# Fitting a minibinder to a helix face and a strand edge

A protein surface that combines helices with an open strand edge poses two chemical problems. The strand offers backbone groups that need precisely aligned hydrogen-bond partners, while the helices offer nonpolar side chains bordered by lysines and glutamates. The site studied here, on a type I restriction modification DNA specificity domain-containing protein from Fusobacterium, has both. All the complexes are computed models, and all the binding outcomes are predictions drawn from them rather than measurements.

Target sequence: MNQISLLNKGSNQISEKMIYENYDNNGIPIFSSSTLNNGLMGKVSYECYKNFHKKGNKKELTWVTNGYAGKVFYRDTDFLYTEKCGRIVIRNEYIEKILPKFLCYILNQITYSYKTSESNNGKLDIIHMENVLVPIPINSNDEIDIDIQKKIIKEYEKLEFLKEKLTSILKEIEL

Starting minibinder, 64 residues: DDDDDDDDDDDDEAVLRSFFSSLKKLVDSGKFDPENLKAAFKELKKFVFRVFLRKARKVLLIRL

The two are predicted to dock like this:
Amino acid sequence: MNQISLLNKGSNQISEKMIYENYDNNGIPIFSSSTLNNGLMGKVSYECYKNFHKKGNKKELTWVTNGYAGKVFYRDTDFLYTEKCGRIVIRNEYIEKILPKFLCYILNQITYSYKTSESNNGKLDIIHMENVLVPIPINSNDEIDIDIQKKIIKEYEKLEFLKEKLTSILKEIEL
Amino acid sequence: DDDDDDDDDDDDEAVLRSFFSSLKKLVDSGKFDPENLKAAFKELKKFVFRVFLRKARKVLLIRL
Repeated sequence: MNQISLLNKGSNQISEKMIYENYDNNGIPIFSSSTLNNGLMGKVSYECYKNFHKKGNKKELTWVTNGYAGKVFYRDTDFLYTEKCGRIVIRNEYIEKILPKFLCYILNQITYSYKTSESNNGKLDIIHMENVLVPIPINSNDEIDIDIQKKIIKEYEKLEFLKEKLTSILKEIEL
Repeated sequence: DDDDDDDDDDDDEAVLRSFFSSLKKLVDSGKFDPENLKAAFKELKKFVFRVFLRKARKVLLIRL
């Protein structure tokens, strides 16, 4: 069966106590389901990270399984992640064809309809996430179209930049 | 074929420009708050997604 990615559940061995005991401000970020700081829960030493079985790598994606279920993030560092989120790893046969940032932006437009409920209590676990159908663009040669993916990435990045500028203006006015 | 694509591109840009102009007017007037800004950008992201679906000559639905 054709499938873009491998999906992995986060660790159930990460707690606030574990983070406190292994704290390193210059260490490896741990992500969970928080809405603050893109889900950043804390940072731990490399020695803690090195021995962890469920590791994430930079340029991979994570999704939130609970709370704001369906939110997808592009991760620009190596990381750890809790069972309140999962990891999306593009399979080797697609790694040169589907750009991680394109997949991230597109998933954020479609995952909400795969939740177990439309309410705040809705979840998006692996069973539901693996059934998400992703619209992949195909060019006139019947190959996956990377150029359209790049164009869509640029449009979304432009929107993020404009949002940051407008947010900064609003902060200046209100203070 | 090419004419339709060109028309769609021009219309899409004009819609985005009009939307940004309206947002700027609301911000400048002081009637726009952060939650309305977030909602507006959510709608813009949906618009970009619809443009993507329209511009792609063919899409395949592939399981994640």

The binder's two helices lie against the target's helices, including a face that carries Tyr156, Leu159, Leu162 and Leu166. The binder's strand pairs with the target strand running from Val134 to Ile138, and its last residue, Leu64, sits in a nonpolar pocket. Each round makes one or two replacements in the best binder so far, called the reference, and is judged against it.

## The strand and the adjoining second helix

Does the V59L variant retain, exceed or fall short of the binding of the starting design? It is predicted to retain it. Val59, on the binder's strand, rests against target Pro135, and leucine reaches Pro137 as well. Either nonpolar side chain seems to suit these proline rings, and the extra reach brings no clear benefit. Valine stays.

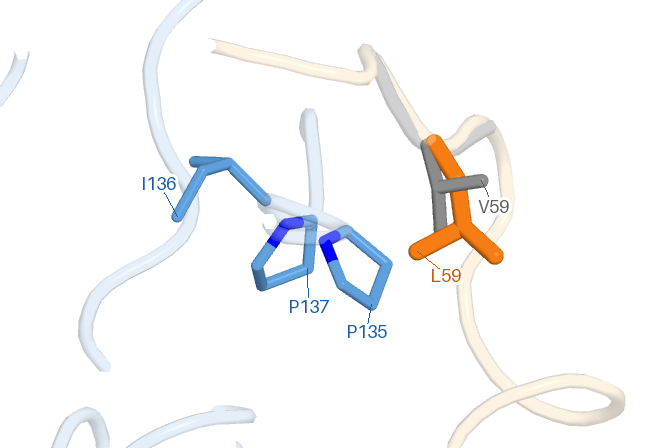
V59L beside target Pro135, Ile136 and Pro137, with the old side chain in gray, the new one in orange and the target's residues in blue. The close-ups each come from a single predicted structure, whose polar contacts are dashed; some don't hold up in repeat predictions, and the text doesn't count them.

Would F49I count as an affinity-maturing change? Yes, predicted affinity improves. In the binder's second helix, Phe49 touches target Ile106, Gln109, Ile110 and Pro135, with a backbone hydrogen bond to Tyr156. Isoleucine gives up that bond and fits against Ile106, Gln109 and Tyr156.

Farther away, binder Phe20 moves from target Leu162 to Lys158, and binder Leu23 and Phe32 pick up target Leu162 and Leu166, although binder Phe41 and Phe52 each lose some contact. The smaller side chain may let the helices settle more comfortably. F49I enters the reference.

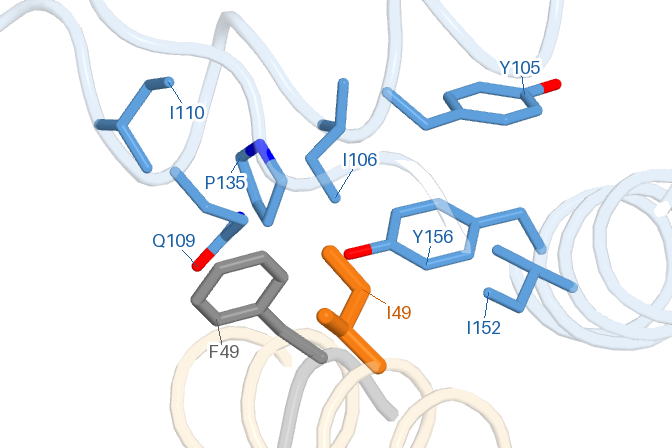
F49I among target Ile106, Gln109, Ile110, Pro135 and Tyr156.

What would you expect if R63L were applied to the binder? Expect roughly unchanged binding. Arg63, at the end of the binder's strand, lies against target Met1 and Leu133 and hydrogen-bonds to the backbone of Glu130. Leucine loses that bond but keeps the backbone pairing with target Ile4, adds pairing with Gln3, and touches Asn2 and Asn131. The gains may offset the loss, and the reference keeps arginine.

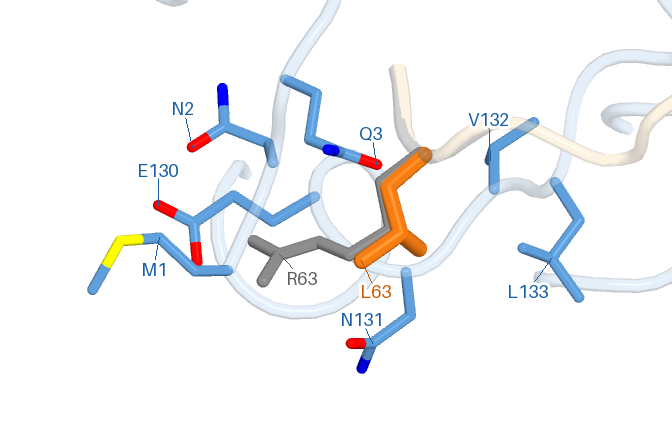
R63L with target Met1, Asn2, Gln3, Glu130, Asn131 and Leu133.

Is the design a worse binder after R63Q? No, it is predicted to bind about the same. Glutamine preserves the hydrogen bonds to target Ile4 and Glu130 but no longer leans on Met1 or Leu133. Arginine, leucine and glutamine all share the backbone pairing with Ile4, which suggests that the main chain matters more here than the side chain. Arginine again stays.

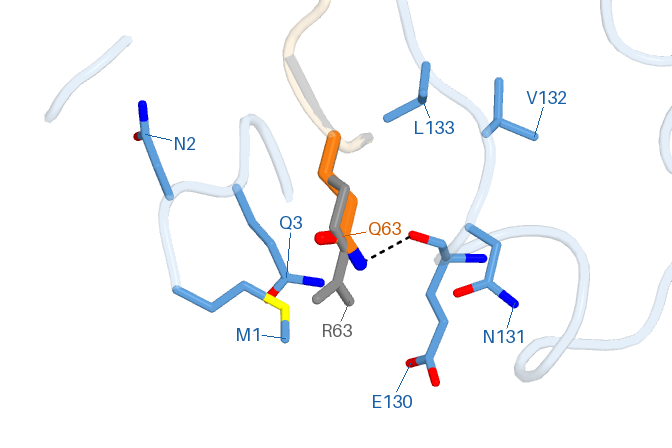
R63Q near target Met1 to Gln3 and Glu130 to Leu133.

What is the binding verdict on A56I? It is strongly unfavorable, with much weaker binding predicted. Ala56 occupies the loop between the binder's second helix and its strand, with its methyl group against target Pro137. The variant cannot be placed reliably on the target, so it has no contacts to interpret. A plausible inference is that branched isoleucine is too bulky for this turn. Alanine is kept.

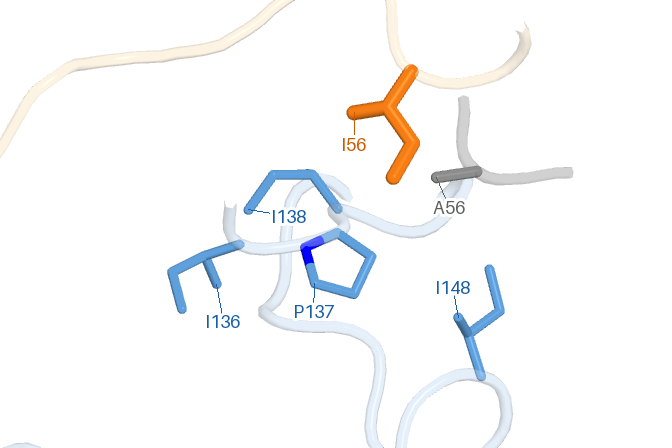
A56I, with the variant laid onto the earlier design's pose, beside target Ile136, Pro137, Ile138 and Ile148.

## The helical face and its strand neighbors

How does the variant with F20N and L53W compare with the reference in affinity? It is predicted to fall far short. Phe20, in the binder's first helix, covers target Lys158 and Leu159, while Leu53, in the second, meets target Pro135 and Pro137. No dependable bound arrangement emerges for the variant. Asparagine removes nonpolar surface and tryptophan may crowd the prolines, but either or both could be responsible. Neither is carried forward.

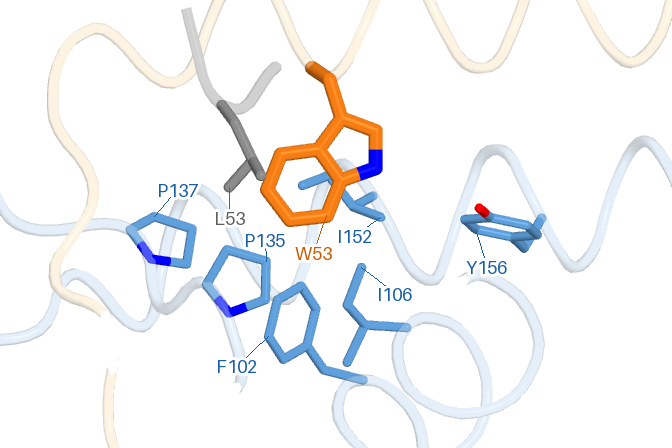
L53W with target Phe102, Ile106, Pro135, Pro137, Ile152 and Tyr156.

Does L37H retain, exceed or fall short of the reference's binding? Its predicted binding falls short by a wide margin. Leu37, early in the binder's second helix, sits against target Leu166, whereas histidine meets Leu170 instead. Binder Phe41 also parts from target Leu162, Ile49 from target Gln109, and Leu64 from target Val132. A polar ring probably suits this row of leucines poorly and disturbs the seating of the binder. Leucine remains.

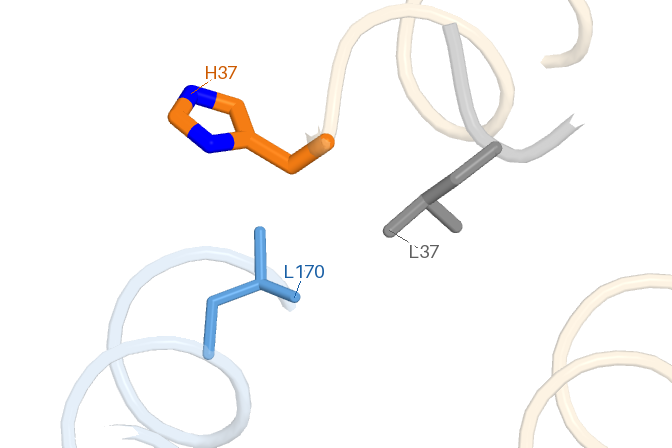
L37H beside target Leu170, with the old binder laid onto the new pose.

Would F52K together with I62V mature affinity? No, the pair erodes predicted affinity. Phe52, in the binder's second helix, spans target Lys151, Ile152 and Glu155. Lysine touches only Ile152 and forms no salt bridge with the glutamate. On the binder's strand, Val62 keeps isoleucine's contacts with target Ile4, Val134 and Ile136.

Binder Lys45 gains a salt bridge to target Glu160, but the first helix loses packing through Phe20 and Leu23. Loss of the aromatic ring is a tempting explanation, though this round does not isolate it. The reference is unchanged.

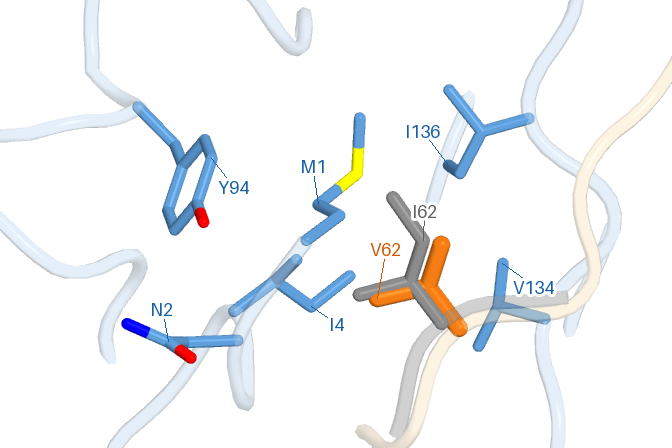
I62V among target Asn2, Ile4, Tyr94, Val134 and Ile136.

What would you expect from L16M combined with I49W? Expect much weaker binding, most likely. Leu16, in the binder's first helix, only grazes target Glu155, and methionine lies against Leu162 instead. Binder Trp49 trades target Tyr156 for Ile110 and Pro135, recalling the original phenylalanine. Meanwhile binder Phe20 slides back to target Leu162, and binder Asp12 comes near the like charge of target Glu155. A large ring at position 49 may undo the seating that isoleucine allows, although methionine could contribute. Both replacements are dropped.

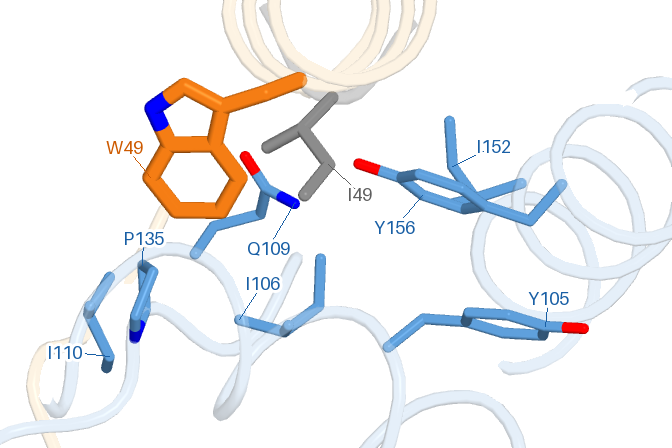
I49W among target Ile106, Gln109, Ile110, Pro135 and Tyr156.

Is the design a worse binder after F20L and I62S? Yes, it is predicted to bind more weakly. Binder Leu20 finds no lasting contact where phenylalanine reaches target Lys158 and Leu159. Binder Ser62 keeps the backbone pairing with target Val134 but loses the packing against Ile4 and Ile136, and its neighbor Arg63 loses the bond to target Glu130. Each replacement removes nonpolar contact, so both may share in the decline. Neither is adopted.

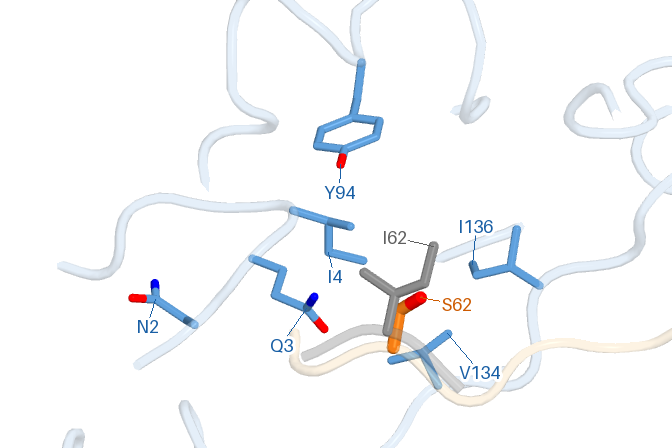
I62S with target Asn2, Gln3, Ile4, Tyr94, Val134 and Ile136.

What is the verdict on V48N with L60V? The prediction is unfavorable, with far weaker binding. Val48, in the binder's second helix, nestles against target Ile152, Glu155 and Tyr156. In the variant the binder shifts, Asn48 lies by target Gln109, Tyr156 and Leu159, and the first helix loses packing. On the strand, binder Val60 preserves leucine's contacts with target Ile136 and Ile138. The cost of burying a polar amide seems the likelier cause, but the two replacements are not tested separately. The reference stands.

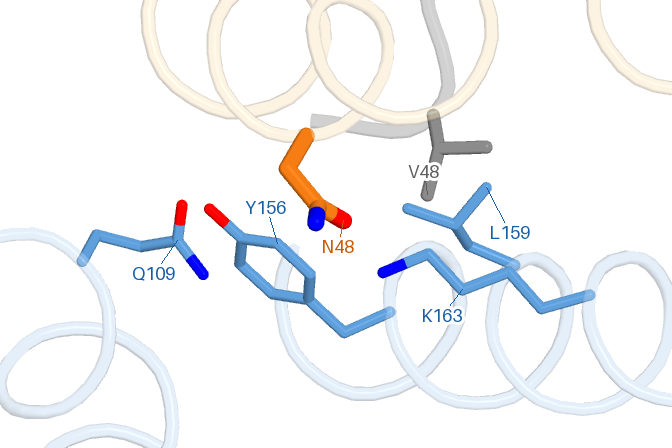
V48N near target Gln109, Tyr156, Leu159 and Lys163, with the old binder laid onto the new pose.

## The terminal pocket and the charged borders

How does L64I compare with the reference in affinity for the target? The two are predicted to match closely. The binder's terminal Leu64 fills a pocket lined by target Leu7, Leu103, Leu107, Met129, Val132 and Val134. Isoleucine keeps this packing and the backbone hydrogen bonds, and also touches target Ile88 and Glu130. The pocket appears to accept either isomer, so a longer list of neighbors need not mean a better design. Leucine stays.

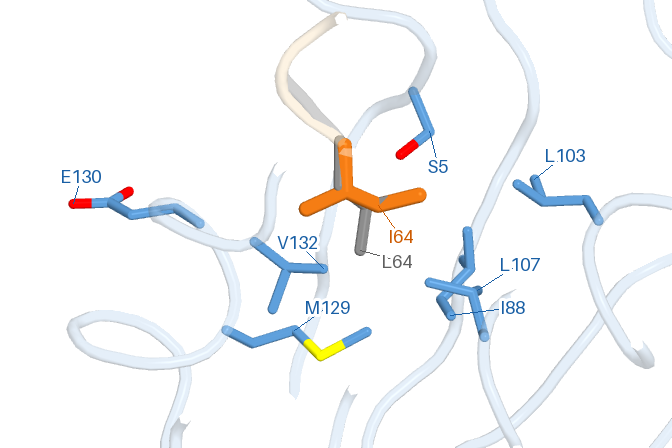
L64I among target Ser5, Ile88, Leu103, Leu107, Met129 and Val132.

Does R57L retain, exceed or fall short of the reference's binding? It is predicted to fall short. Arg57 opens the binder's strand, pairing through its backbone with target Ile138, touching Asn139 and Ser140, and forming a salt bridge with Asp142. Leucine keeps everything except the salt bridge. This polar target loop probably prefers a positive partner, and contacts gained along the binder's helices do not compensate. Arginine is kept.

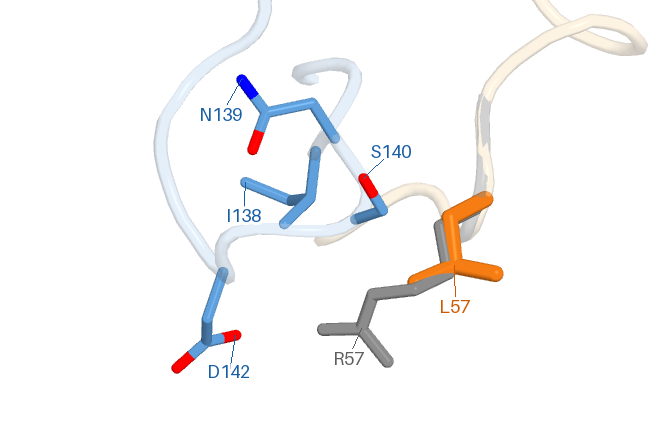
R57L beside target Ile138, Asn139, Ser140 and Asp142.

Would K45E be considered an affinity-maturing change? Yes, it raises predicted affinity. Lys45, in the binder's second helix, lies close to target Lys163, a charge of the same sign. Glutamate forms a salt bridge with that lysine while preserving the packing and backbone hydrogen bond with target Tyr156. Turning repulsion into attraction is the likely source of the gain. K45E joins F49I in the reference.

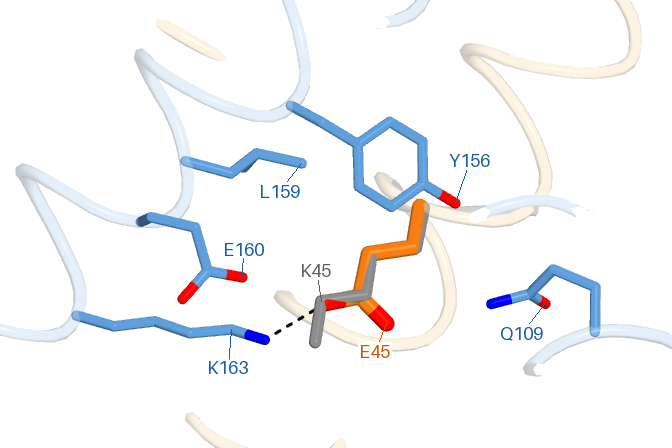
K45E with target Gln109, Tyr156, Leu159, Glu160 and Lys163.

What would you expect if V27L and F52Y were applied together? Expect stronger binding, probably. In the binder's first helix, Val27 touches target Lys165 and Leu166, whereas leucine meets Leu162 and Leu166, a more fully nonpolar pairing. Binder Tyr52 keeps the ring's contacts with target Lys151, Ile152 and Glu155 and adds a hydrogen bond to Glu155. Binder Phe32 loses touch with target Leu170. Either replacement could account for the improvement, and both enter the reference.

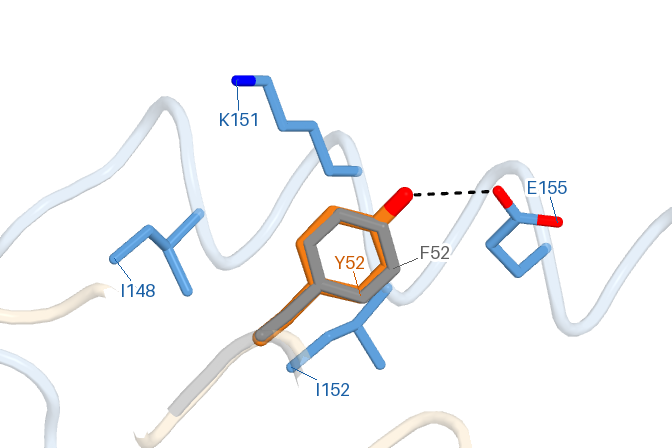
F52Y beside target Ile148, Lys151, Ile152 and Glu155.

## Along the strand edge and its prolines

Is the design a worse binder after L60E? No, its predicted binding is about the same. Like leucine, binder Glu60 pairs through its backbone with target Ile136 and rests against Ile138, although it brings a negative charge near target Asp142. Leucine, valine and glutamate all preserve these contacts, suggesting a position that works mainly through its backbone. Leucine stays.

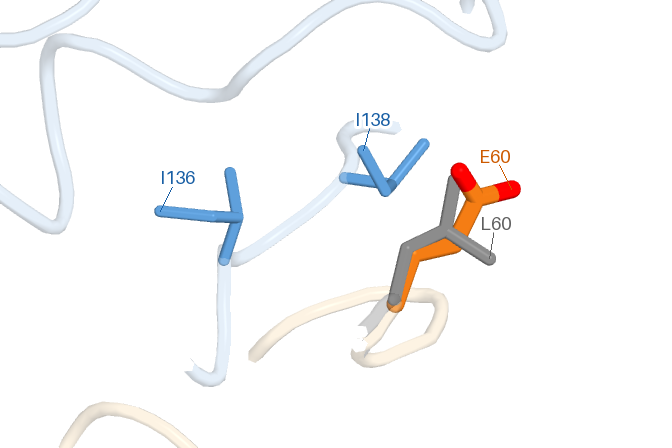
L60E beside target Ile136 and Ile138.

What is the binding verdict on V59Q with I62V? It is sharply unfavorable, with much weaker binding predicted. In the reference, binder Val59 touches target Pro135, while binder Ile62 meets target Asn2, Ile4 and Ile136 and pairs with Val134. Neither new residue holds a consistent contact, and binder Arg17 and Tyr52 lose their polar links to target Glu155.

Val62 keeps its contacts in the earlier round with F52K, which casts suspicion on the polar glutamine. That variant also fares worse, however, so valine is not cleared. Neither replacement is kept.

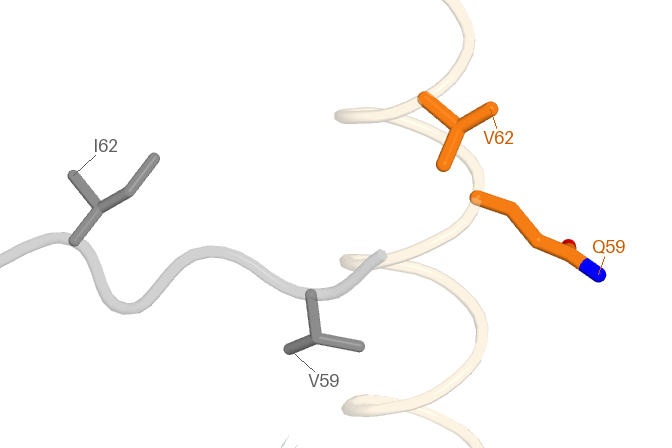
V59Q and I62V, with the old binder laid onto the new pose and no target residue close enough to draw.

How does L64Y compare with the reference in affinity? It is predicted to fall short. Tyrosine at the binder's terminus keeps leucine's pocket neighbors, reaches others including target Met1 and Ile88, and hydrogen-bonds to Ser5. Yet its backbone pairing moves from target Ile4 and Ser5 to Asn2, and binder Arg63 loses its bonds to target Ile4 and Glu130. The larger ring seems to fit only by disturbing a backbone alignment that leucine and isoleucine both preserve. Leucine remains.

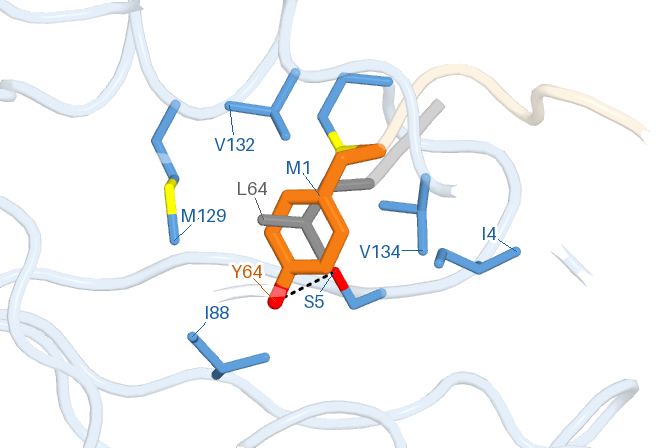
L64Y among target Met1, Ile4, Ser5, Ile88, Met129, Val132 and Val134.

Does L53I retain, exceed or fall short of the reference's binding? It is predicted to retain it. Leu53, late in the binder's second helix, touches target Pro135 and Pro137. Isoleucine keeps Pro137 and exchanges Pro135 for Ile152, apparently an even trade of nonpolar contacts. The reference keeps leucine.

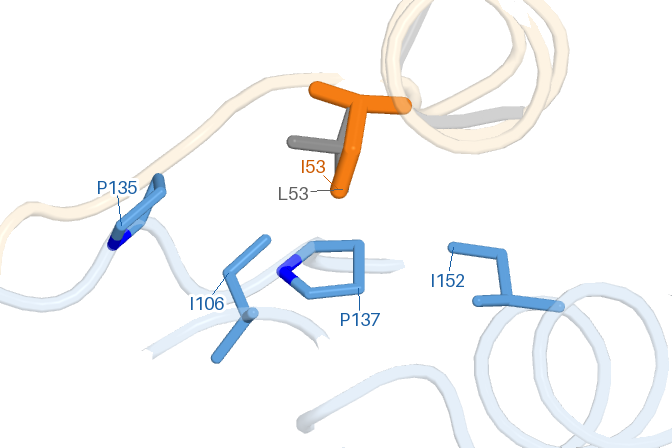
L53I with target Ile106, Pro135, Pro137 and Ile152.

## The whole interface

The best design carries V27L, K45E, F49I and F52Y. It is predicted to bind far better than the starting design, and its interface is modeled with confidence.

Final sequence: DDDDDDDDDDDDEAVLRSFFSSLKKLLDSGKFDPENLKAAFKELEKFVIRVYLRKARKVLLIRL

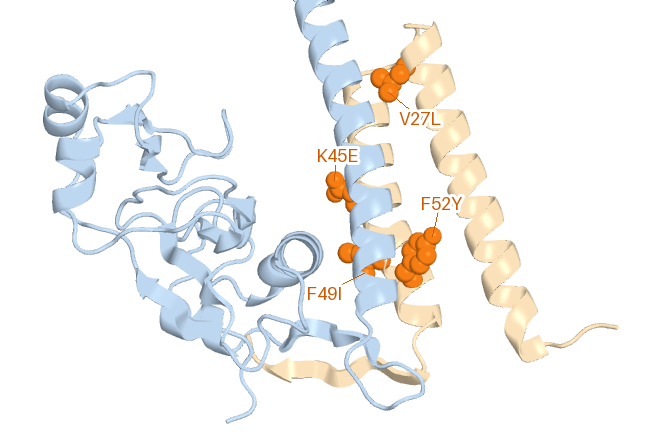
The final complex, with the target in pale blue, the binder in pale orange and the side chains changed by V27L, K45E, F49I and F52Y as orange spheres.

Against the target's helices, the predictions favor a nonpolar binder face built from Phe20, Leu27, Leu37, Phe41, Leu44 and Val48, with isoleucine rather than an aromatic ring at position 49. At its border they favor glutamate at binder position 45, opposite target Lys163, and an aromatic residue at 52, where tyrosine can bond to target Glu155. The preferences at 20, 27, 48 and 52 rest on paired replacements, and those at 41 and 44 on modeled contacts alone.

Around the strand, the predictions favor continuous backbone pairing, a small residue at binder position 56, and leucine or isoleucine at 53 and 64. Arginine is preferred to leucine at 57, although its salt bridge is absent from the final model. Valine or leucine suits 59, and the paired rounds tentatively support isoleucine at 62, while 60 and 63 tolerate quite different side chains. The changes to avoid, on these predictions, are added bulk at 49, 56 or 64, polar groups on the nonpolar face, and a positive charge facing target Lys163.